The target, bacterial osmotically inducible protein C: MATNPSIVSVETARGKFQQTVRVGKHVFLADEPETFGGTDSGPSPYDLLLAALGSCTSMTMKMYADRKSIPLDGVHIELEHSREHVEDCKSCNNDDNRIDVIDRAITLHGDLTDEQRQRLLEIALKCPVHRTLENRIDIHTVEVRD

The starting design, a minibinder of 72 residues: DVYAEAERFAAFLRAMGAEEAARLLANPDVKRVDADVDITPDGDDVVVTLTITIFYNDGRVWRFRYFFRFKN

Folding the sequences together gives this model.
């Protein structure tokens, strides 16, 4: 029976870390670098997280630009995730005062006015994946037996 | 010049950061938000950085940094 939710399946594949990822008709590999014991046959889990955020950011700006007839010719985003030590962070949990940091470097291509550039950058902050990461996430886990 | 352009953009980012911080603080799970804008040289270029740090009541912390380069 088909409903609307998208189902992503992940199955172990060759080697220590390689996974086959399926969503609809799309199939690709996830893995780890060889220095971590993988086969470097696909992006790592955190690479995929950043790709989701970057794609969402770019798509959201593109959609807005199209709707408003803003002459956006392209978007380039470089993303990086890191864990940084923050001294004197008494509000942090017991993970040794480390925080998660996501960097986004955004380049907008097109004959854009300052107002148009500013509006697009405001929209970039509103992408749904970004907001999901900012909010509380309930994760439910069950074992499916067969 | 490139610094004058960067300063105008930084003013925009400070306003945007303040608005975002206010939105985030309305979330009952959020304890504190810091929003900072910095202008730094990088060779002949200038980089303007907006940093938003979100502290949650449960101890989780997220930091998002946005980099905008102005070429000279």

The site combined an exposed strand edge with neighboring helices and loops. In the starting model, the binder's third strand paired with the target's backbone at D100, I102 and R104. Its first helix lay against target Q118, L121, E122 and L125, while its second strand and nearby residues met the target around S91 and E134.

All structures and binding effects described here were predicted by computation, and none was measured. Each candidate was made from the best design available at that point, called the parent sequence, and compared with it.

## Candidate 1: V61G

The replacement V61G was computed to be favorable. In the binder's third strand, valine had rested against target C92 and I99, whereas glycine only grazed target I99 and D100. On the adjacent strand, binder F55 gained a contact with target V86. Removing the side chain may have let the surrounding surfaces settle together, outweighing the lost packing. This candidate became the parent sequence.

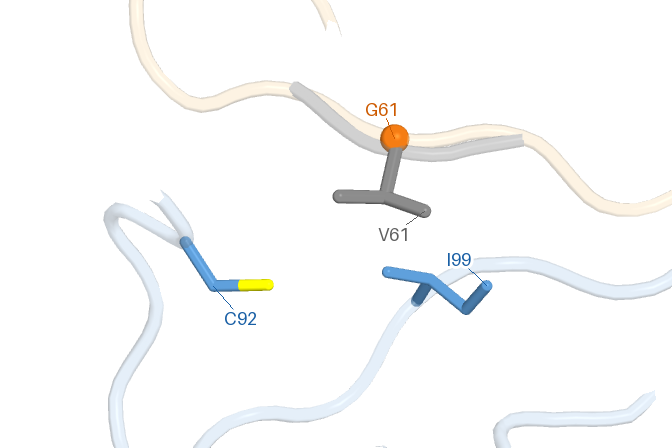
V61G, with the old residue in gray, the new one in orange, and target C92 and I99 in blue. In every panel, a dashed line is a polar contact in that particular model; the discussion ignores those that don't recur across predictions.

## Candidate 2: F55S+R65A

With F55S+R65A, predicted affinity decreased sharply. Binder F55 had covered target V86, C89 and C92, and binder R65 had formed salt bridges with target E84 and D103. The candidate could not be placed reliably on the target, so its contacts were unknown. Losing a hydrophobic patch and two charge pairs at once was a plausible cause, although the effects could not be separated. The parent sequence was retained.

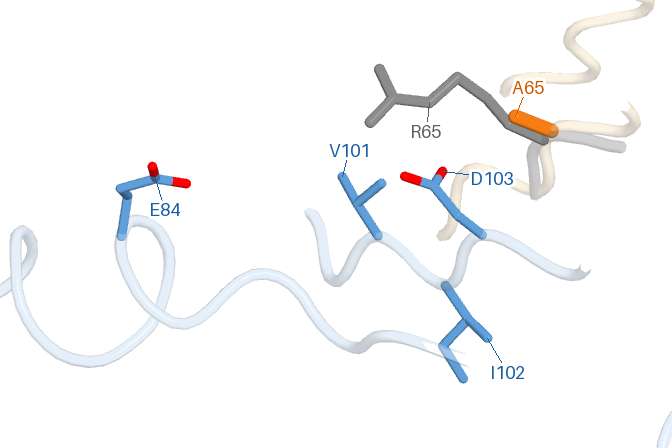
R65A beside target E84, V101, I102 and D103.

## Candidate 3: L24M+F68I

L24M+F68I scored below the parent sequence and was dropped. At binder position 24, in the first helix, leucine and methionine both only brushed target E134. In the third strand, F68 had packed against target L121, which isoleucine scarcely reached. That loss seemed the likelier cause, despite a new contact between binder F9 and target Q118, but neither replacement was tried alone.

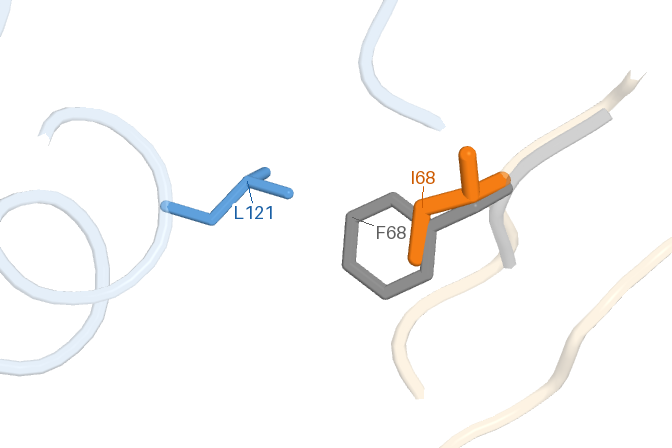
F68I next to target L121.

## Candidate 4: W62L

Predicted affinity increased with W62L. The third-strand tryptophan had touched target D100, I102 and L133 and donated a hydrogen bond to the L133 backbone. Leucine kept only the D100 contact, but its neighbors gained hydrogen bonds: binder R60 to the backbone of target L133, and binder G61 to that of target D100. The smaller side chain may have made room for these polar groups to meet. W62L joined V61G in the parent sequence.

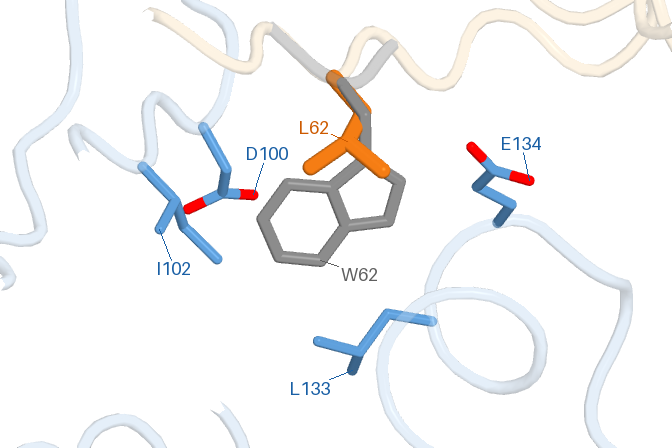
W62L among target D100, I102, L133 and E134.

## Candidate 5: R65K

R65K was computed to be unfavorable and was not kept. Lysine preserved the third strand's backbone pairing with target I102 and R104 and the salt bridge to target E84, but lost the bridge to target D103. Arginine's broad guanidinium group can engage two carboxylates more readily than lysine's single amino group, which suggested that the shape of the charge mattered here.

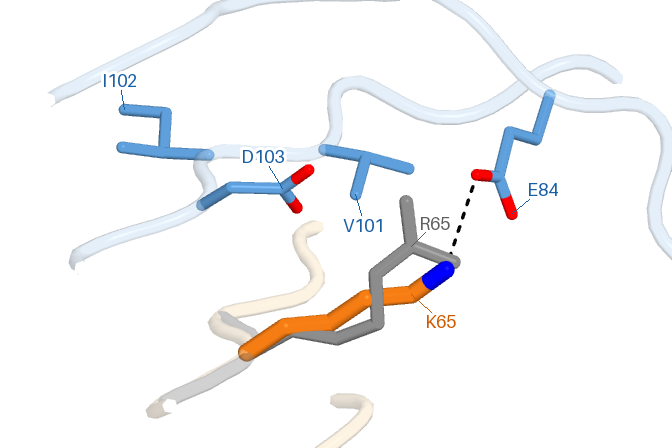
R65K with target E84, V101, I102 and D103.

## Candidate 6: F12W+D58Y

F12W+D58Y scored above the parent sequence. In the binder's first helix, tryptophan met target Q118 and E122 as phenylalanine had, but offered a larger ring system. In a binder loop, D58 had made only glancing contact with target N93, whereas tyrosine lay against target R136. Binder L62 also gained a contact with target E134. Aromatic rings pair well with arginine, but either replacement could have supplied the benefit. Both were carried forward.

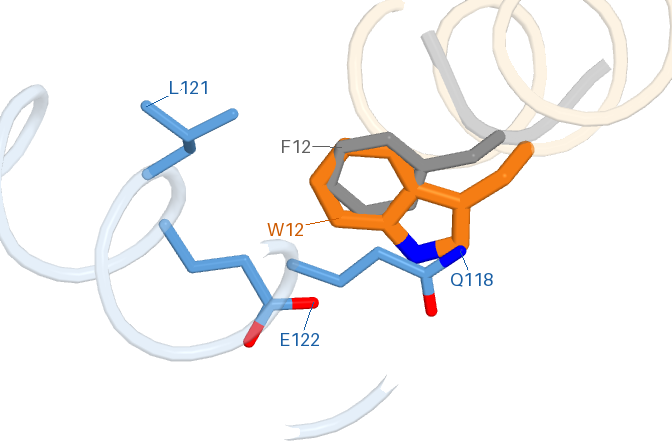
F12W near target Q118, L121 and E122.

## Candidate 7: F64W

F64W left predicted affinity about the same. The third-strand phenylalanine had sat against target I102 and H130. Tryptophan kept these partners, reached target L53 and L133, and formed a hydrogen bond with target E134. Meanwhile, packing against E134 passed from binder Y56 to binder I54. The larger ring was accommodated, but its extra contacts brought no clear advantage, and F64 stayed.

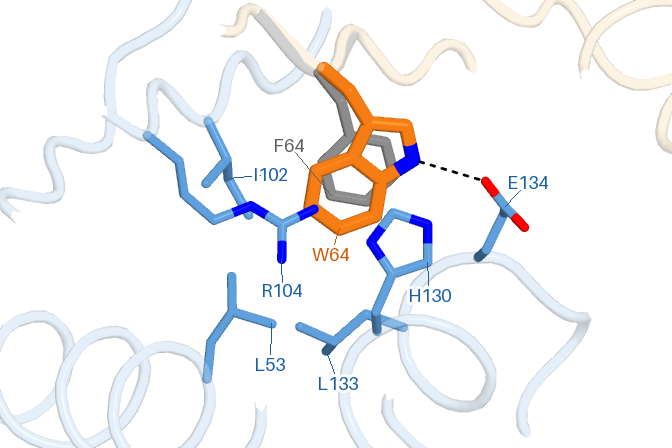
F64W surrounded by target L53, I102, R104, H130, L133 and E134.

## Candidate 8: Y56R

Y56R scored far below the parent sequence and was discarded. From the binder's second strand, tyrosine had both leaned on target E134 and hydrogen-bonded to its backbone. Arginine bonded to the backbone of target L133 instead. New contacts appeared at target S91 and N93, but binder D29, F55 and R60 lost their respective links to target R136, V86 and L133. The tyrosine ring seemed to help position this whole region.

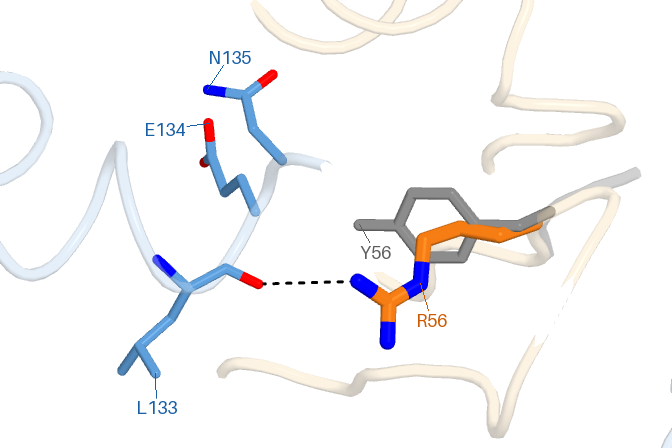
Y56R beside target L133, E134 and N135.

## Candidate 9: R32N+F64S

Predicted affinity decreased with R32N+F64S. In the binder's first strand, neutral asparagine gave up the salt bridge from R32 to target D88. Serine at position 64 hardly reached target I102 and H130, which the ring had covered, and binder N27 lost its hydrogen bond to target N135. The missing charge, the missing packing or both could have been responsible. Neither replacement was kept.

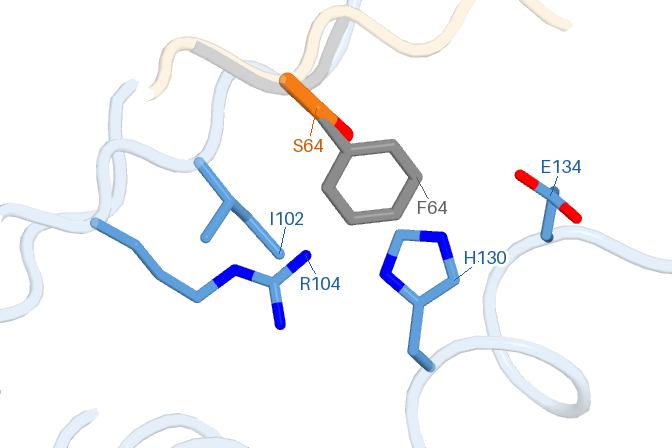
F64S with target I102, R104, H130 and E134.

## Candidate 10: Y58D+F64L

Y58D+F64L was computed to be unfavorable. Returning binder position 58 to aspartate removed the ring from target R136, while leucine at position 64 only skimmed target I102, H130 and E134. Binder D29 also lost its salt bridge to R136, and binder L62 its contact with E134. The result was consistent with useful roles for both aromatic residues, without isolating either. The parent sequence stood.

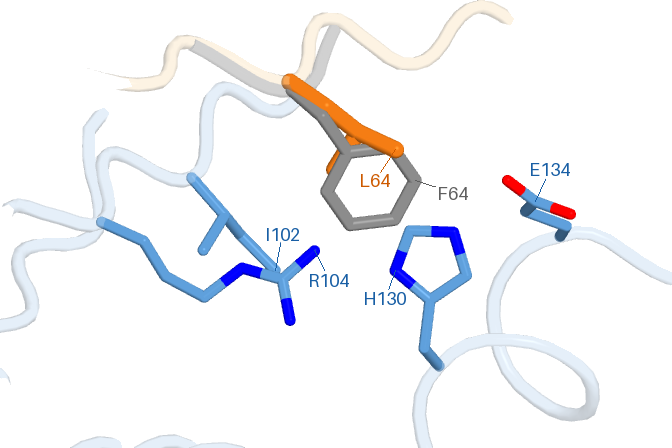
F64L near target I102, R104, H130 and E134.

## Candidate 11: D29Y+T53Y

D29Y+T53Y brought a large decrease in predicted affinity and was set aside. At binder loop position 29, a salt bridge to target R136 gave way to packing on the same residue. In the second strand, Y53 pressed against target I99, which threonine had only grazed. Binder R63 lost its own contact with I99, and binder R32 and L62 lost their links to target D88 and E134, respectively. The new rings may have displaced more valuable interactions than they added.

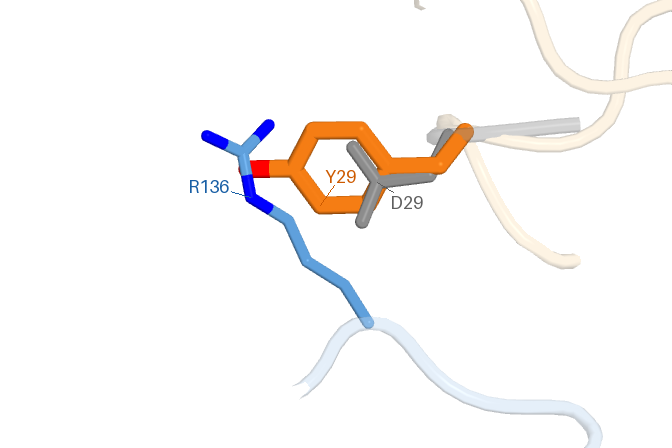
D29Y next to target R136.

## Candidate 12: T53K

T53K was computed to be strongly unfavorable, so threonine remained. Its faint contact with target I99 gave way to a lysine with no stable partner on the target, and the salt bridge from binder R32 to target D88 disappeared again. These modest changes did not fully explain the size of the effect.

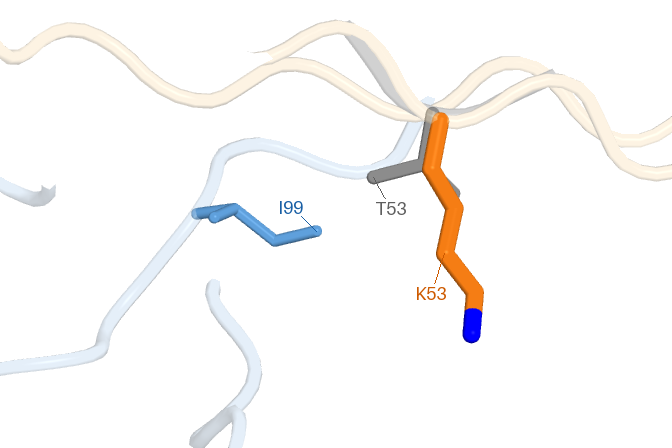
T53K near target I99.

## Candidate 13: G61Y

G61Y scored far below the parent sequence. Where glycine had made little contact, tyrosine packed against target C89, C92 and I99. However, binder F55 lost its contact with target V86, and binder E20 and R32 lost their respective salt bridges to target R131 and D88. Together with the earlier comparison against valine, this suggested that bulk at position 61 propped the surfaces apart. Glycine was retained.

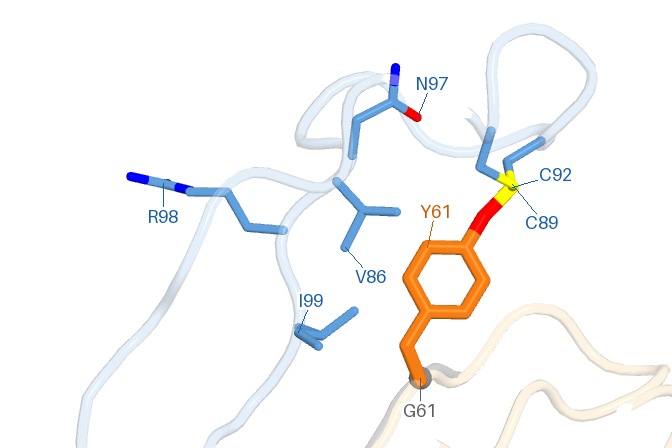
G61Y among target V86, C89, C92, N97, R98 and I99.

## Candidate 14: R23N

With R23N, predicted affinity decreased. In the binder's first helix, arginine had formed a salt bridge with target E134 and lain against target R131 despite their like charges. Asparagine made no lasting target contact, and binder L62 also lost its packing on E134. The attraction and packing had apparently outweighed the repulsion, and R23 stayed.

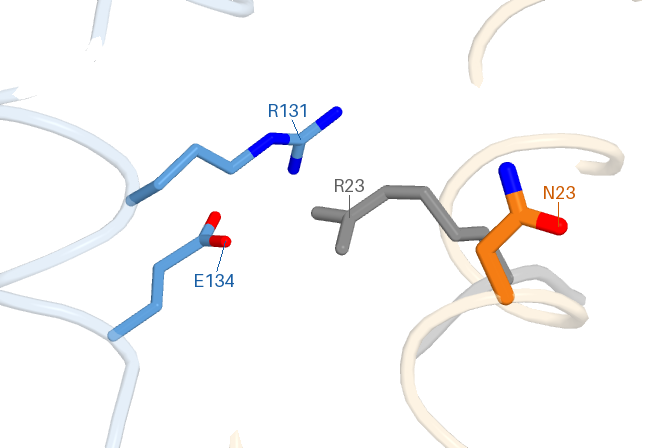
R23N with target R131 and E134.

## Candidate 15: F67I

F67I scored about level with the parent sequence and was not adopted. Both residues touched target D103 and A105 and paired with the backbone of target R104, while isoleucine added a backbone hydrogen bond to target I106. A branched hydrophobic residue, well suited to a strand, appeared to serve as well as a ring at this third-strand position.

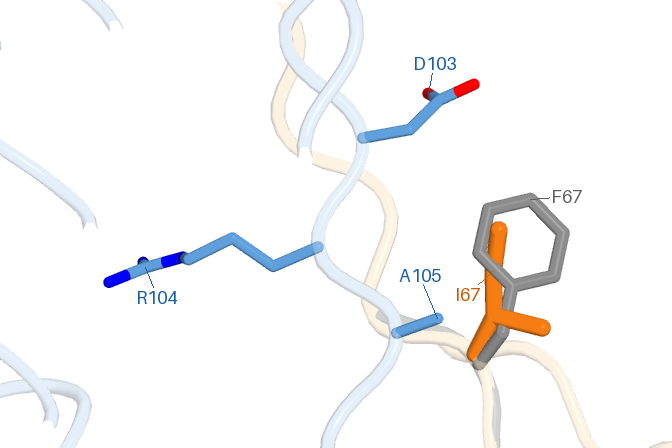
F67I alongside target D103, R104 and A105.

## Candidate 16: P41R

P41R was computed to be roughly neutral. Neither proline nor arginine at this position in the binder's first strand made a persistent contact with the target, which probably explained why so different a side chain mattered so little. The parent sequence was unchanged.

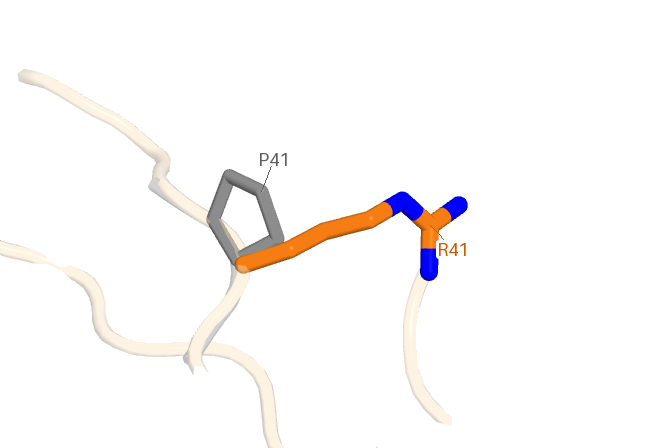
P41R, with no target residue close enough to be drawn.

## Candidate 17: Y56K

Predicted affinity decreased steeply with Y56K, which was not carried forward. Lysine lost tyrosine's hydrogen bond and packing at target E134 and made only faint contacts nearby. As with Y56R, neighboring binder residues gained contacts at target S91 and N93 while the links to target R136 and V86 broke. The salt bridge to target D88 went as well. Flexible, positively charged side chains seemed poor substitutes for the rigid ring and its hydroxyl.

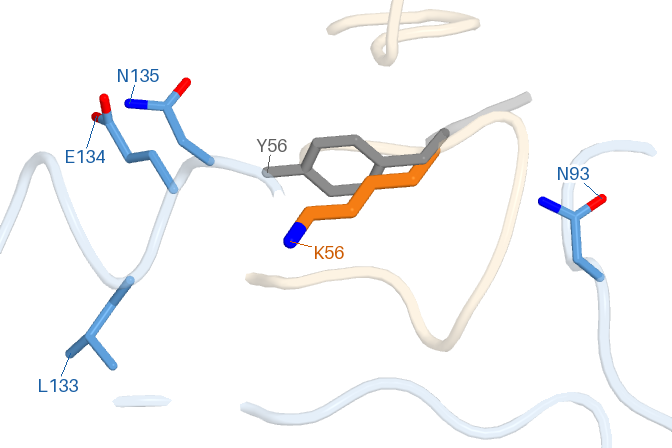
Y56K beside target N93, L133, E134 and N135.

## Candidate 18: L62R+R63M

L62R+R63M was computed to be strongly unfavorable. In the third strand, R62 traded leucine's packing on target D100 and E134 for a hydrogen bond to the backbone of target L133. Binder R60 lost its bonds to that backbone and to target N135, perhaps through competition. M63 kept the strand pairing and the contacts with target I99 and V101, but lost the salt bridge to target E84. Binder F64 gained packing, while binder R32 lost its bridge to target D88. The cost could not be assigned to one replacement, and both were dropped.

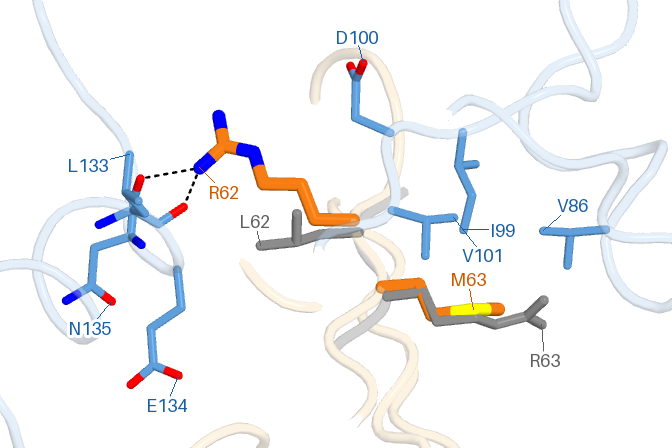
L62R+R63M with target V86, I99, D100, V101, L133, E134 and N135.

## The final design and the target's preferences

The best design came from candidate 6, carried V61G+W62L+F12W+D58Y, and scored far above the starting design, with a confidently predicted interface.

Its sequence: DVYAEAERFAAWLRAMGAEEAARLLANPDVKRVDADVDITPDGDDVVVTLTITIFYNYGRGLRFRYFFRFKN

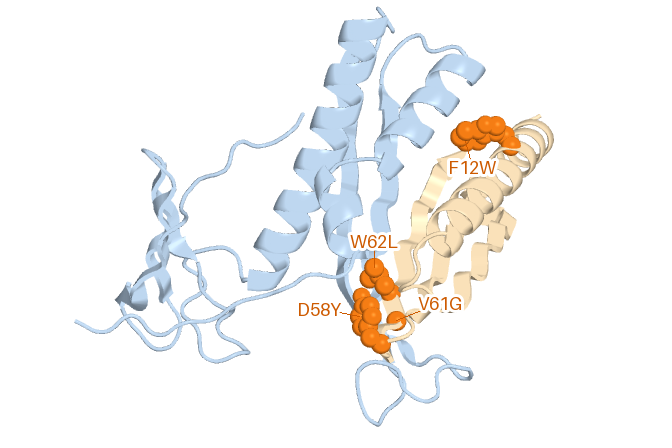
The whole final complex, with the target in pale blue, the binder in pale orange, and side chains that differ from the start as orange spheres.

The predictions favored a binder strand paired with the target's edge from D100 to R104. Along that binder strand, they preferred glycine to valine or tyrosine at 61, leucine to tryptophan at 62, and arginine to lysine at 65, where it bridged target E84 and D103. Phenylalanine or tryptophan suited position 64, and phenylalanine or isoleucine suited 67. Beside the strand, the predictions favored two binder residues holding target E134: Y56 through packing and a hydrogen bond, and R23 through a salt bridge.

Evidence from paired replacements was less certain. It supported aromatic residues at binder positions 12, 55, 58 and 68, and the charges of binder D29, R32 and R63 opposite target R136, D88 and E84, respectively.

The predictions argued against bulk at binder position 61, a basic residue at 56 and lysine at 53, and more tentatively against a smaller side chain at 64. They favored side chains that left the surrounding salt bridges and hydrogen bonds intact over those that gained local contacts at their neighbors' expense.